Reshaping a nanobody against a glutaredoxin domain

The target is a eukaryotic glutaredoxin domain-containing protein, possibly a single domain of a longer chain. The site of interest combines parts of several helices with short strands and loops, including a turn made of two glycines.

Target sequence: MEAAQKKAQALIDENAVMIFSKSYCPYCRDAKSVFSTRDVKYKAVELNQMDDGDDIQDALQKMTGQRTVPNIFIGGTHIGGSSDLNNVVSSGKDGKSIDVLLKEAGAL

Starting nanobody (VHH) sequence: QLQLVESGGGLVQAGGSMRLSCAASGSKFIFRIGWHRQAPGKQRELVAAIIGGSTKYDDSVKGRFTISRDNTKNTVYLQMNSLKVEDTAVYYCARILYIPGEFAYWGQGTQVTVSS

In silico complex, binder last:
Amino acid sequence: MEAAQKKAQALIDENAVMIFSKSYCPYCRDAKSVFSTRDVKYKAVELNQMDDGDDIQDALQKMTGQRTVPNIFIGGTHIGGSSDLNNVVSSGKDGKSIDVLLKEAGAL
Amino acid sequence: QLQLVESGGGLVQAGGSMRLSCAASGSKFIFRIGWHRQAPGKQRELVAAIIGGSTKYDDSVKGRFTISRDNTKNTVYLQMNSLKVEDTAVYYCARILYIPGEFAYWGQGTQVTVSS
Repeated sequence: MEAAQKKAQALIDENAVMIFSKSYCPYCRDAKSVFSTRDVKYKAVELNQMDDGDDIQDALQKMTGQRTVPNIFIGGTHIGGSSDLNNVVSSGKDGKSIDVLLKEAGAL
Repeated sequence: QLQLVESGGGLVQAGGSMRLSCAASGSKFIFRIGWHRQAPGKQRELVAAIIGGSTKYDDSVKGRFTISRDNTKNTVYLQMNSLKVEDTAVYYCARILYIPGEFAYWGQGTQVTVSS
């Protein structure tokens, strides 16, 4: 748990957009497309292809309250899953458009 | 490995202004940074935080202090206006961890002294 928590923390801290993903997940693909269609660099890790993937999911649940994928972070801020990202795209977050959030994270 | 270095402290008269800098090296990103202070004989307390694009302030500094981030200089600032003698403390910056109440990569601190 502590090692997986440190690994998750590092991934979140070191990437402007961080997506915890599973390779067969259609919602994960949808989330990735939000960023790729904007020419925004994102980091994704495929938890189903990692020996410690379940441990990382458990750590994310403890850290954020969400175990499901996609599990999305922008600029060190927990966005949530695919539906939460879609809400940010359509309605923004805390009065900021997704483009503003990405610019503040250094992704644009 | 992230390293944080505070600067900009010194002596200032009550009612004055001062800007502190928290310069980062060893990491590309400084998304989650807090300014803390420790007055003599007191516990270190978080006074301002920047998390992504969101800011939070302790009630004692709200309206007087402003935290900001310049990604091009990899630096977080604390602008302190309308300073009071009670603001006298050593000011530290640190990364805010996802576990609530946990912080890491503390700098050495910078002294702020507010004279009457």

All structures and outcomes here are computed, so better and worse describe predictions and not measured affinities. Residues are numbered sequentially along each chain, without an antibody numbering scheme.

In the starting model, the nanobody's first binding loop, CDR1, lays Phe29, Phe31 and Arg32 across target residues Glu14 to Ala16 and the Gly75–Gly76 turn. CDR2 reaches target Lys96. CDR3 runs along the target helix bearing Gln5, Gln9 and Asp13, and extends Tyr98 toward target Met63 and Phe73. Each variant is made from and compared with the best design so far, called the reference.

The first variant, p.Phe31Val, is predicted to bind far worse than the starting design. Phe31 rests against target Asn15, Ala16, Gly75, Gly76 and Ala105, whereas with valine the nanobody has no reliable placement. Glycines and alanines offer little side-chain bulk, so a broad ring can lie close to their backbone. A short, branched valine probably cannot cover that surface.

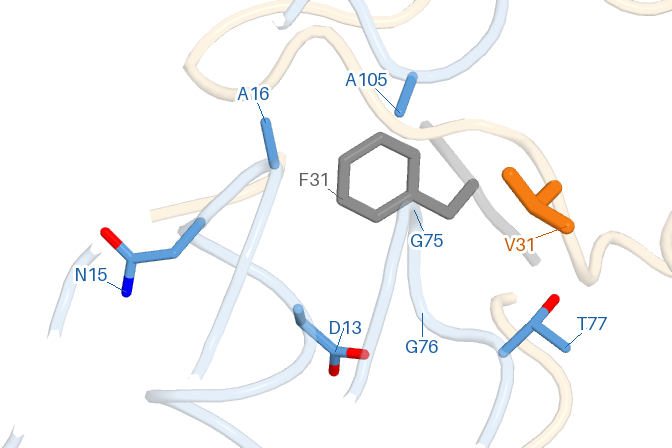
Close-up of p.Phe31Val, with the old side chain gray, the new one orange, and target residues including Ala16, Gly75 and Ala105 blue. Only one of the repeated predictions is pictured each time, with dashes for its possible hydrogen bonds; the discussion ignores those that don't recur across predictions.

With p.Phe31Asn + p.Ser54Thr, computed binding goes down sharply. The CDR1 ring gives way to a small polar amide, while CDR2 Ser54, which only grazes target Asp94, gains a methyl group. The resulting complex is too uncertain to show new contacts, and this pair alone cannot tell us which replacement is responsible.

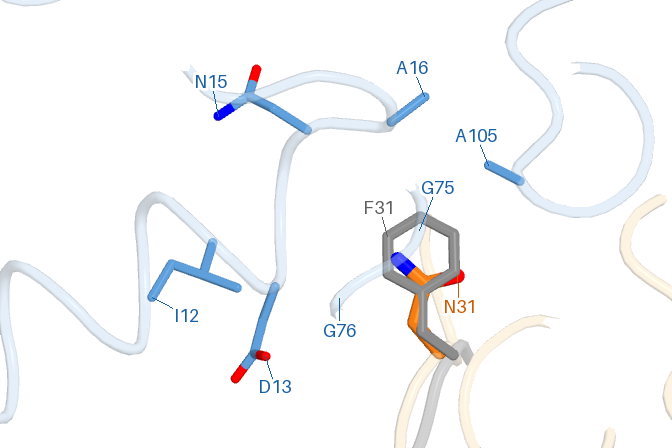
The p.Phe31Asn replacement near target Asn15, Ala16, Gly75 and Gly76.

On its own, p.Phe31Asn is far inferior by the score. Again no dependable binding mode emerges, so asparagine is enough to cause a large loss without any change at binder position 54. It seems a poor substitute for a flat, nonpolar face.

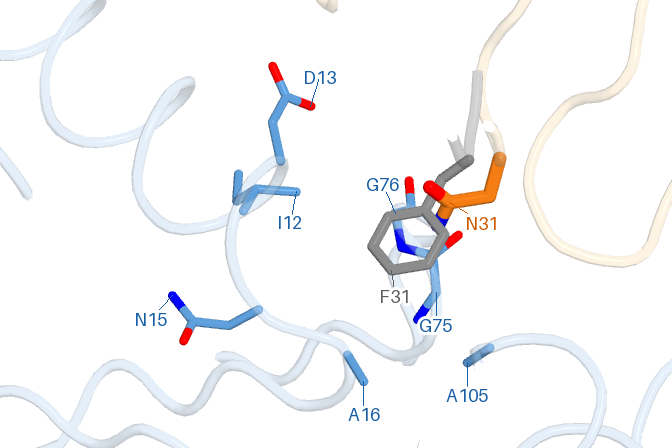
The p.Phe31Asn variant laid onto the earlier design's pose, beside target Ala16, Gly76 and Ala105.

The combination p.Gly53Glu + p.Tyr98Leu is strongly disfavored by the calculation. In the reference, the Gly53 backbone hydrogen-bonds to target Lys96. Binder Tyr98 nestles among target Ile12, Met63, Thr64 and Phe73, hydrogen-bonds to the backbone of target Gly76 and His78, and bonds through its own backbone to target Gln9. The variant cannot be placed with confidence, and the added charge, the lost ring or both could be the cause.

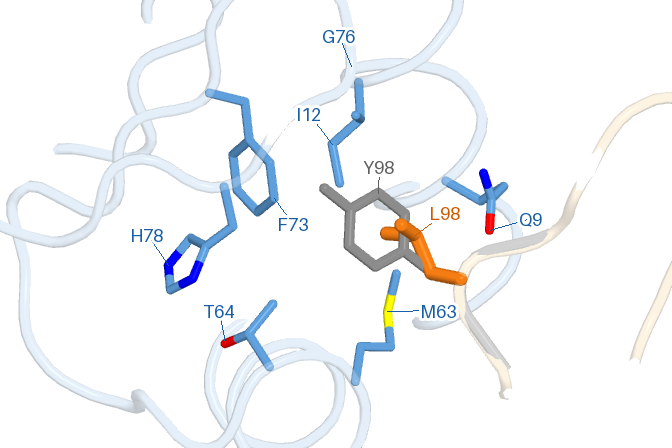
The p.Tyr98Leu replacement overlaid on the earlier pose, among target Ile12, Met63 and Phe73.

Variant p.Phe31Asn + p.Tyr98Leu is predicted to bind much worse. It removes the rings facing target Ala16 and Phe73, and leaves no trustworthy pose. Because the asparagine is already so costly alone, this result says little about leucine.

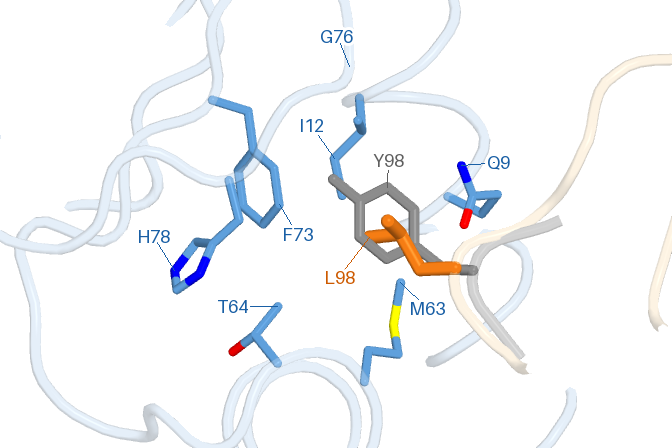
The p.Tyr98Leu replacement with target Gln9, Ile12, Met63 and Phe73.

For p.Phe31Leu + p.Ser54Asn, computed binding falls steeply. The model does not settle on an interface. Since binder Ser54 has only a marginal contact to lose, leucine is the likelier cause, although it is not tested alone. Hydrophobicity without a flat ring may be insufficient at the target's glycine turn.

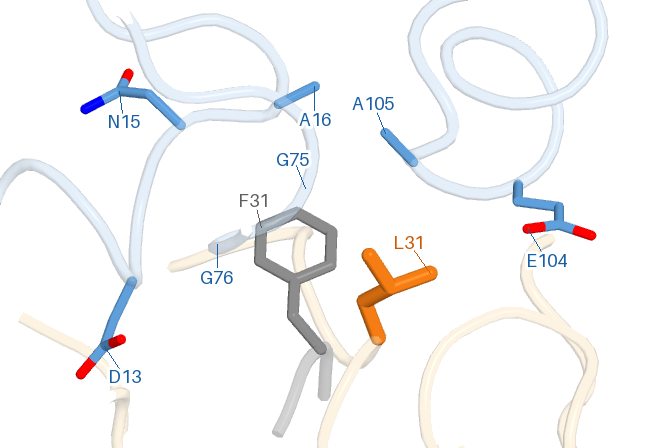
The p.Phe31Leu replacement beside target Ala16, Gly75, Gly76 and Ala105.

Nearby in CDR1, p.Phe29Met is far inferior by the score. Phe29 lies along target Glu14, Asn15 and Ala16, and with methionine the nanobody's position becomes uncertain. A flexible chain may cover this stretch less effectively than a rigid aromatic ring.

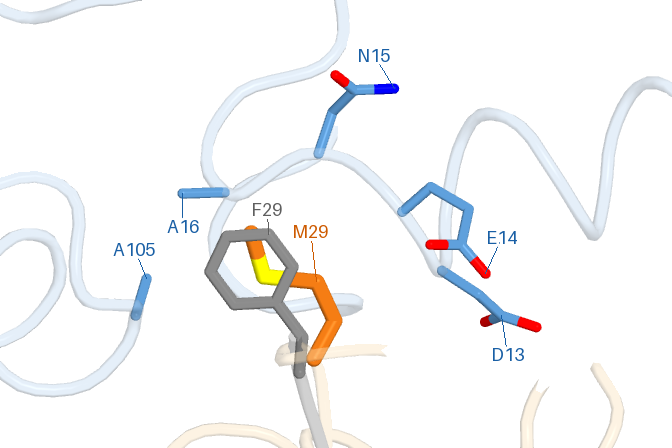
The p.Phe29Met replacement next to target Glu14, Asn15 and Ala16.

The replacement p.Phe31Tyr is heavily disfavored by the calculation. It keeps the ring and adds only a hydroxyl, yet the packing around target Gly75, Gly76 and Ala105 gives way to an unreliable model. Perhaps the hydroxyl has no room there, or would be buried without a hydrogen-bond partner.

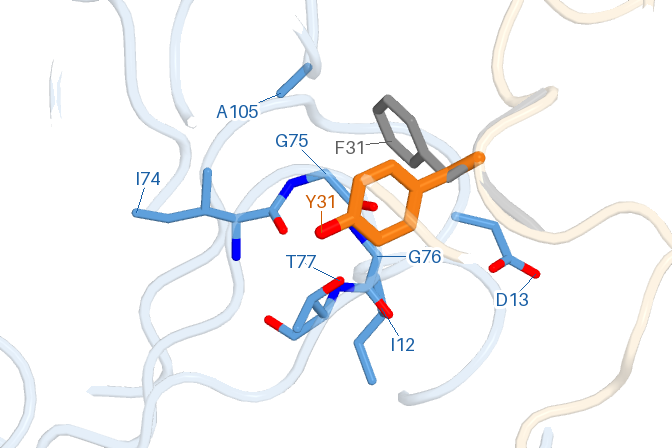
The p.Phe31Tyr variant superimposed on the earlier pose, near target Ile74, Gly75 and Gly76.

With p.Tyr98Lys, the nanobody is predicted to bind far worse. No convincing arrangement replaces the tyrosine's contacts. Target Ile12, Met63 and Phe73 form a nonpolar patch, where a charged amine would probably give up water with little compensation. The starting design is still the reference.

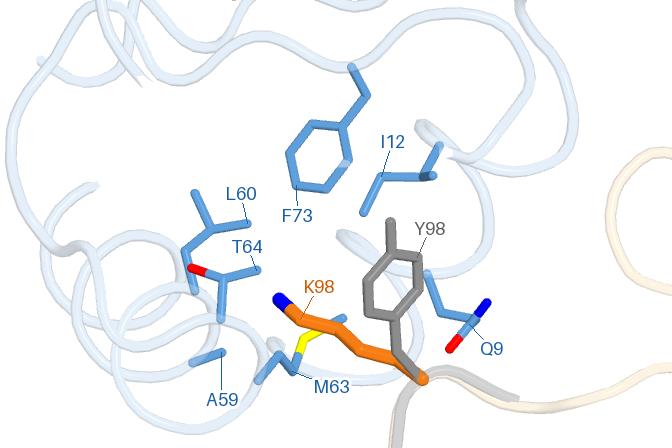
The p.Tyr98Lys variant laid onto the earlier pose, with target Ile12, Leu60, Met63 and Phe73.

For p.Phe29Tyr + p.Tyr98Phe, computed binding goes up greatly, and this variant becomes the reference. Tyr29 keeps the packing along target Glu14, Asn15 and Ala16. Phe98 retains the backbone bond to target Gln9 and the contacts with Ile12, Met63 and Phe73, but gives up the Thr64 contact and the hydrogen bonds to Gly76 and His78. A bond from framework Asn71 to the backbone of target Glu104 also disappears.

Losing hydrogen bonds therefore need not hurt, plausibly because polar groups must shed water to form them. The nonpolar patch may prefer phenylalanine, but neither replacement is tested alone, so the gain belongs to the pair.

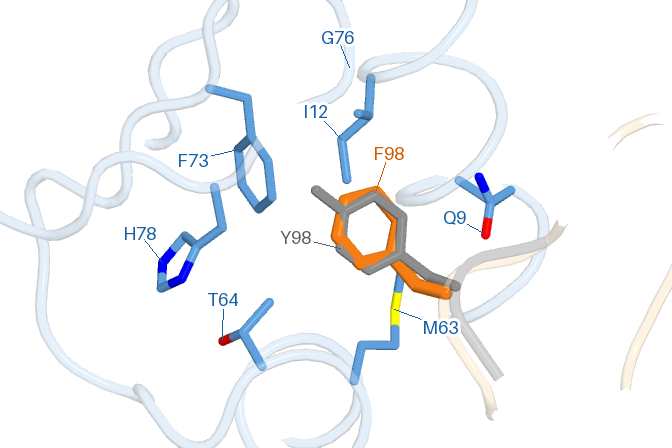
The p.Tyr98Phe replacement among target Ile12, Met63, Phe73, Gly76 and His78.

Against this new reference, p.Ile99His is inferior by the score. In CDR3, Ile99 now touches target Gln5, Lys62 and Met63, while histidine merely brushes Gln5. An aliphatic side chain probably suits the methionine and the carbon stem of the lysine better than a polar ring does.

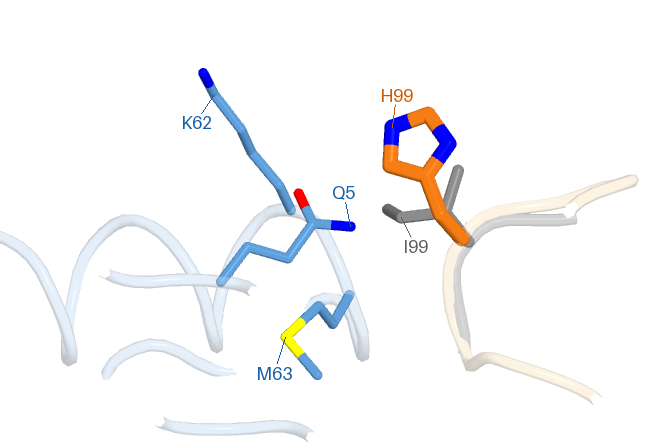
The p.Ile99His replacement near target Gln5, Lys62 and Met63.

Variant p.Arg95Lys is predicted to bind worse. Arg95 in CDR3 forms salt bridges with target Asp13 and Glu14, whereas lysine keeps its packing and bridge with Asp13 but loses Glu14. The charge is unchanged, which suggests that arginine's reach and broad guanidinium group matter.

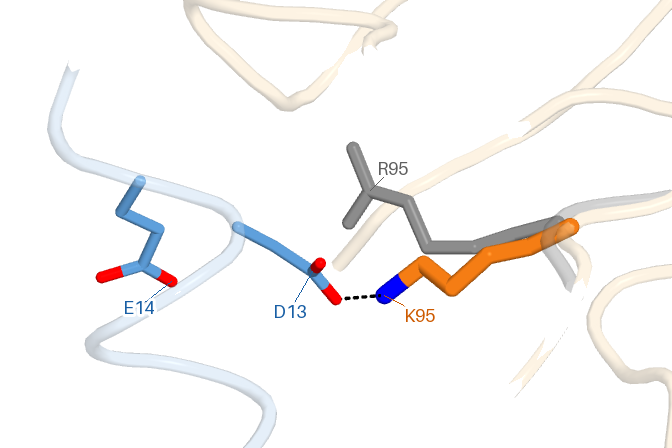
The p.Arg95Lys replacement facing target Asp13 and Glu14.

With the charge reversal p.Lys28Glu, computed binding goes down. Lys28 in CDR1 makes only glancing contact with target Glu14, and glutamate has no steady partner. Direct contacts explain little here, although repulsion from the acidic target pair Asp13 and Glu14 is plausible.

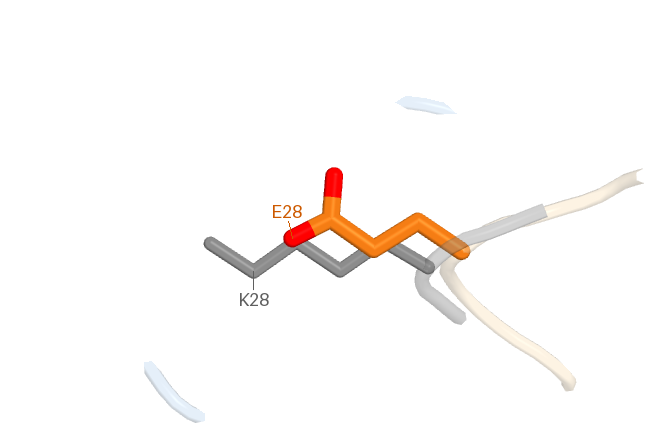
The p.Lys28Glu replacement, with no target residue close enough to be drawn.

Repeated in the current reference, p.Phe31Asn is strongly disfavored by the calculation. Here Phe31 covers target Ala16, Gly75, Gly76 and Ala105, and asparagine again leaves the complex poorly defined. The binder's Tyr29 and Phe98 do not make this ring dispensable.

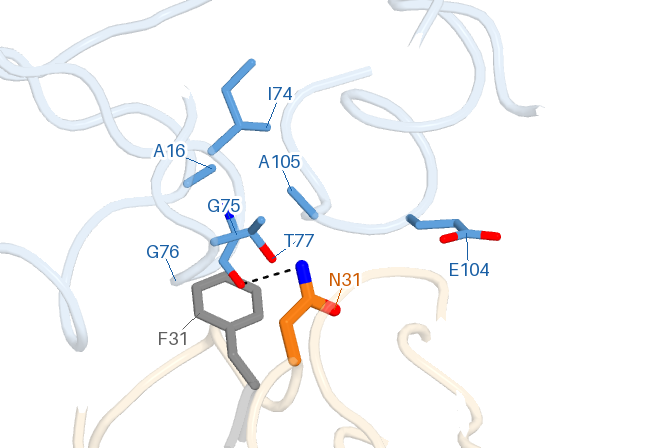
The p.Phe31Asn replacement with target Ala16, Gly75, Gly76 and Ala105.

In CDR2, p.Gly53Tyr is predicted to bind better, and it is carried forward in the reference. The glycine only skims target Lys96 and Glu104. Tyrosine lies against target Gly75, Thr77 and Leu101, and hydrogen-bonds to the Leu101 backbone. The gain probably comes from covering surface that glycine cannot reach, with a polar partner available as well.

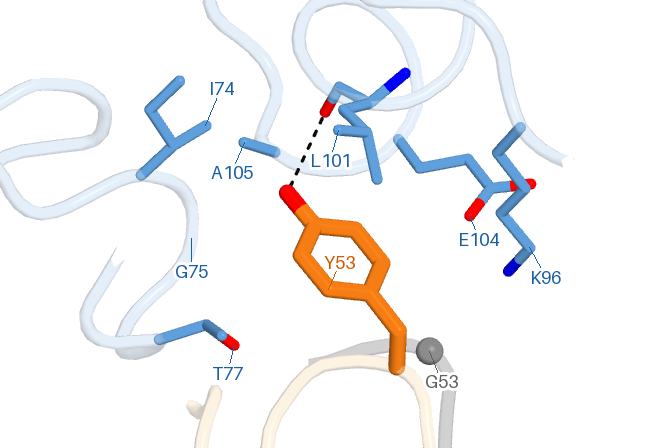
The p.Gly53Tyr replacement beside target Gly75, Thr77 and Leu101.

The pair p.Ser27Phe + p.Gly52His is far inferior by the score. In the reference, binder Ser27 hydrogen-bonds to target Glu14, and binder Gly52 lightly touches target Gly75 and Thr77. The variant has no well-defined docking position. Phenylalanine lacks serine's hydroxyl, and histidine may crowd the turn or distort CDR2, but these effects cannot be separated.

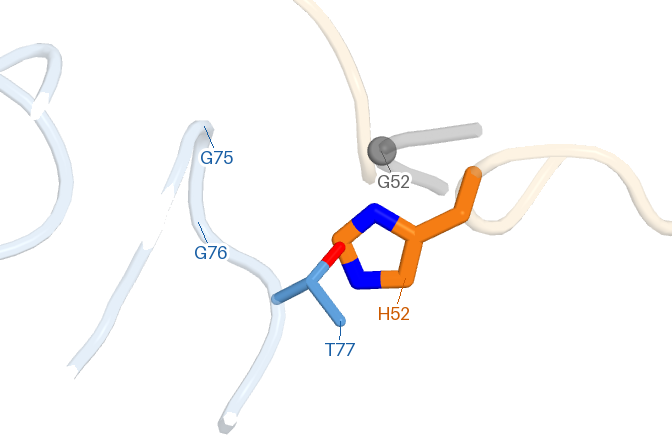
The p.Gly52His replacement next to target Gly75, Gly76 and Thr77.

With p.Arg95Lys + p.Ile99Trp, computed binding drops a long way. Lysine again bridges to target Asp13 without Glu14, and tryptophan finds no lasting contact where isoleucine meets target Lys62 and Met63. Elsewhere, binder Ser27 loses its bond to target Glu14, while binder Arg32 and Tyr53 lose packing against target Gly76 and Gly75, respectively. The loss exceeds that of lysine alone in the previous reference, suggesting that the bulky tryptophan disturbs the wider fit.

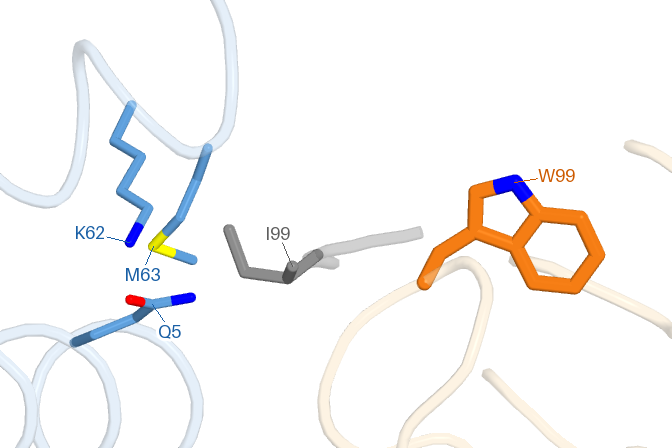
The p.Ile99Trp replacement near target Gln5, Lys62 and Met63.

Variant p.Phe98Met is favored by the calculation and becomes the reference. Methionine preserves the backbone bond to target Gln9 and the contacts with Ile12, Met63 and Phe73, while trading packing against Gly76 for packing against Gln9. An aromatic ring is thus not required here, and a long, flexible, nonpolar chain may follow the patch more closely.

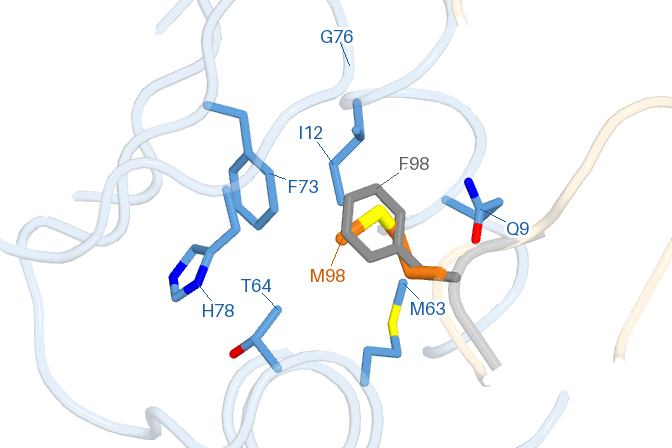
The p.Phe98Met replacement among target Gln9, Ile12, Met63 and Phe73.

The best design overall carries p.Phe29Tyr + p.Gly53Tyr + p.Tyr98Met relative to the start. It is predicted to bind far better than the starting nanobody, and its interface is modelled with confidence.

Final sequence: QLQLVESGGGLVQAGGSMRLSCAASGSKYIFRIGWHRQAPGKQRELVAAIIGYSTKYDDSVKGRFTISRDNTKNTVYLQMNSLKVEDTAVYYCARILMIPGEFAYWGQGTQVTVSS

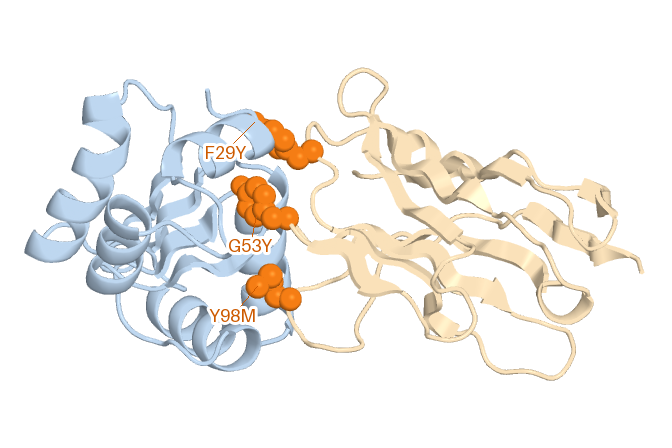
The whole final complex, with the target pale blue, the binder pale orange, and side chains that differ from the start as orange spheres.

Against this target, the predictions favor aromatic rings in CDR1 and CDR2. Binder position 31 is best left as phenylalanine over the target's glycine turn and neighboring alanines, where even tyrosine is disfavored. Position 29 accommodates phenylalanine or tyrosine along target Glu14 to Ala16, but not methionine. Tyrosine at position 53 extends the interface to target Thr77 and Leu101.

In CDR3, they favor a nonpolar side chain at position 98 against target Ile12, Met63 and Phe73, with methionine the best of those tried. They also prefer isoleucine at 99 beside target Lys62 and Met63, and arginine at 95 facing target Asp13, although its bridge to Glu14 is absent from the final model. Binder Arg32 and Leu97 contact target Gly76 and Gln9, respectively, but remain untested.

The predictions argue against small or polar residues at binder position 31, lysine at 95 or 98, glutamate at 28, and histidine or probably tryptophan at 99. Leucine at 98, glutamate at 53 and the replacements at 27, 52 and 54 appear only in disfavored pairs, so their individual effects remain unknown.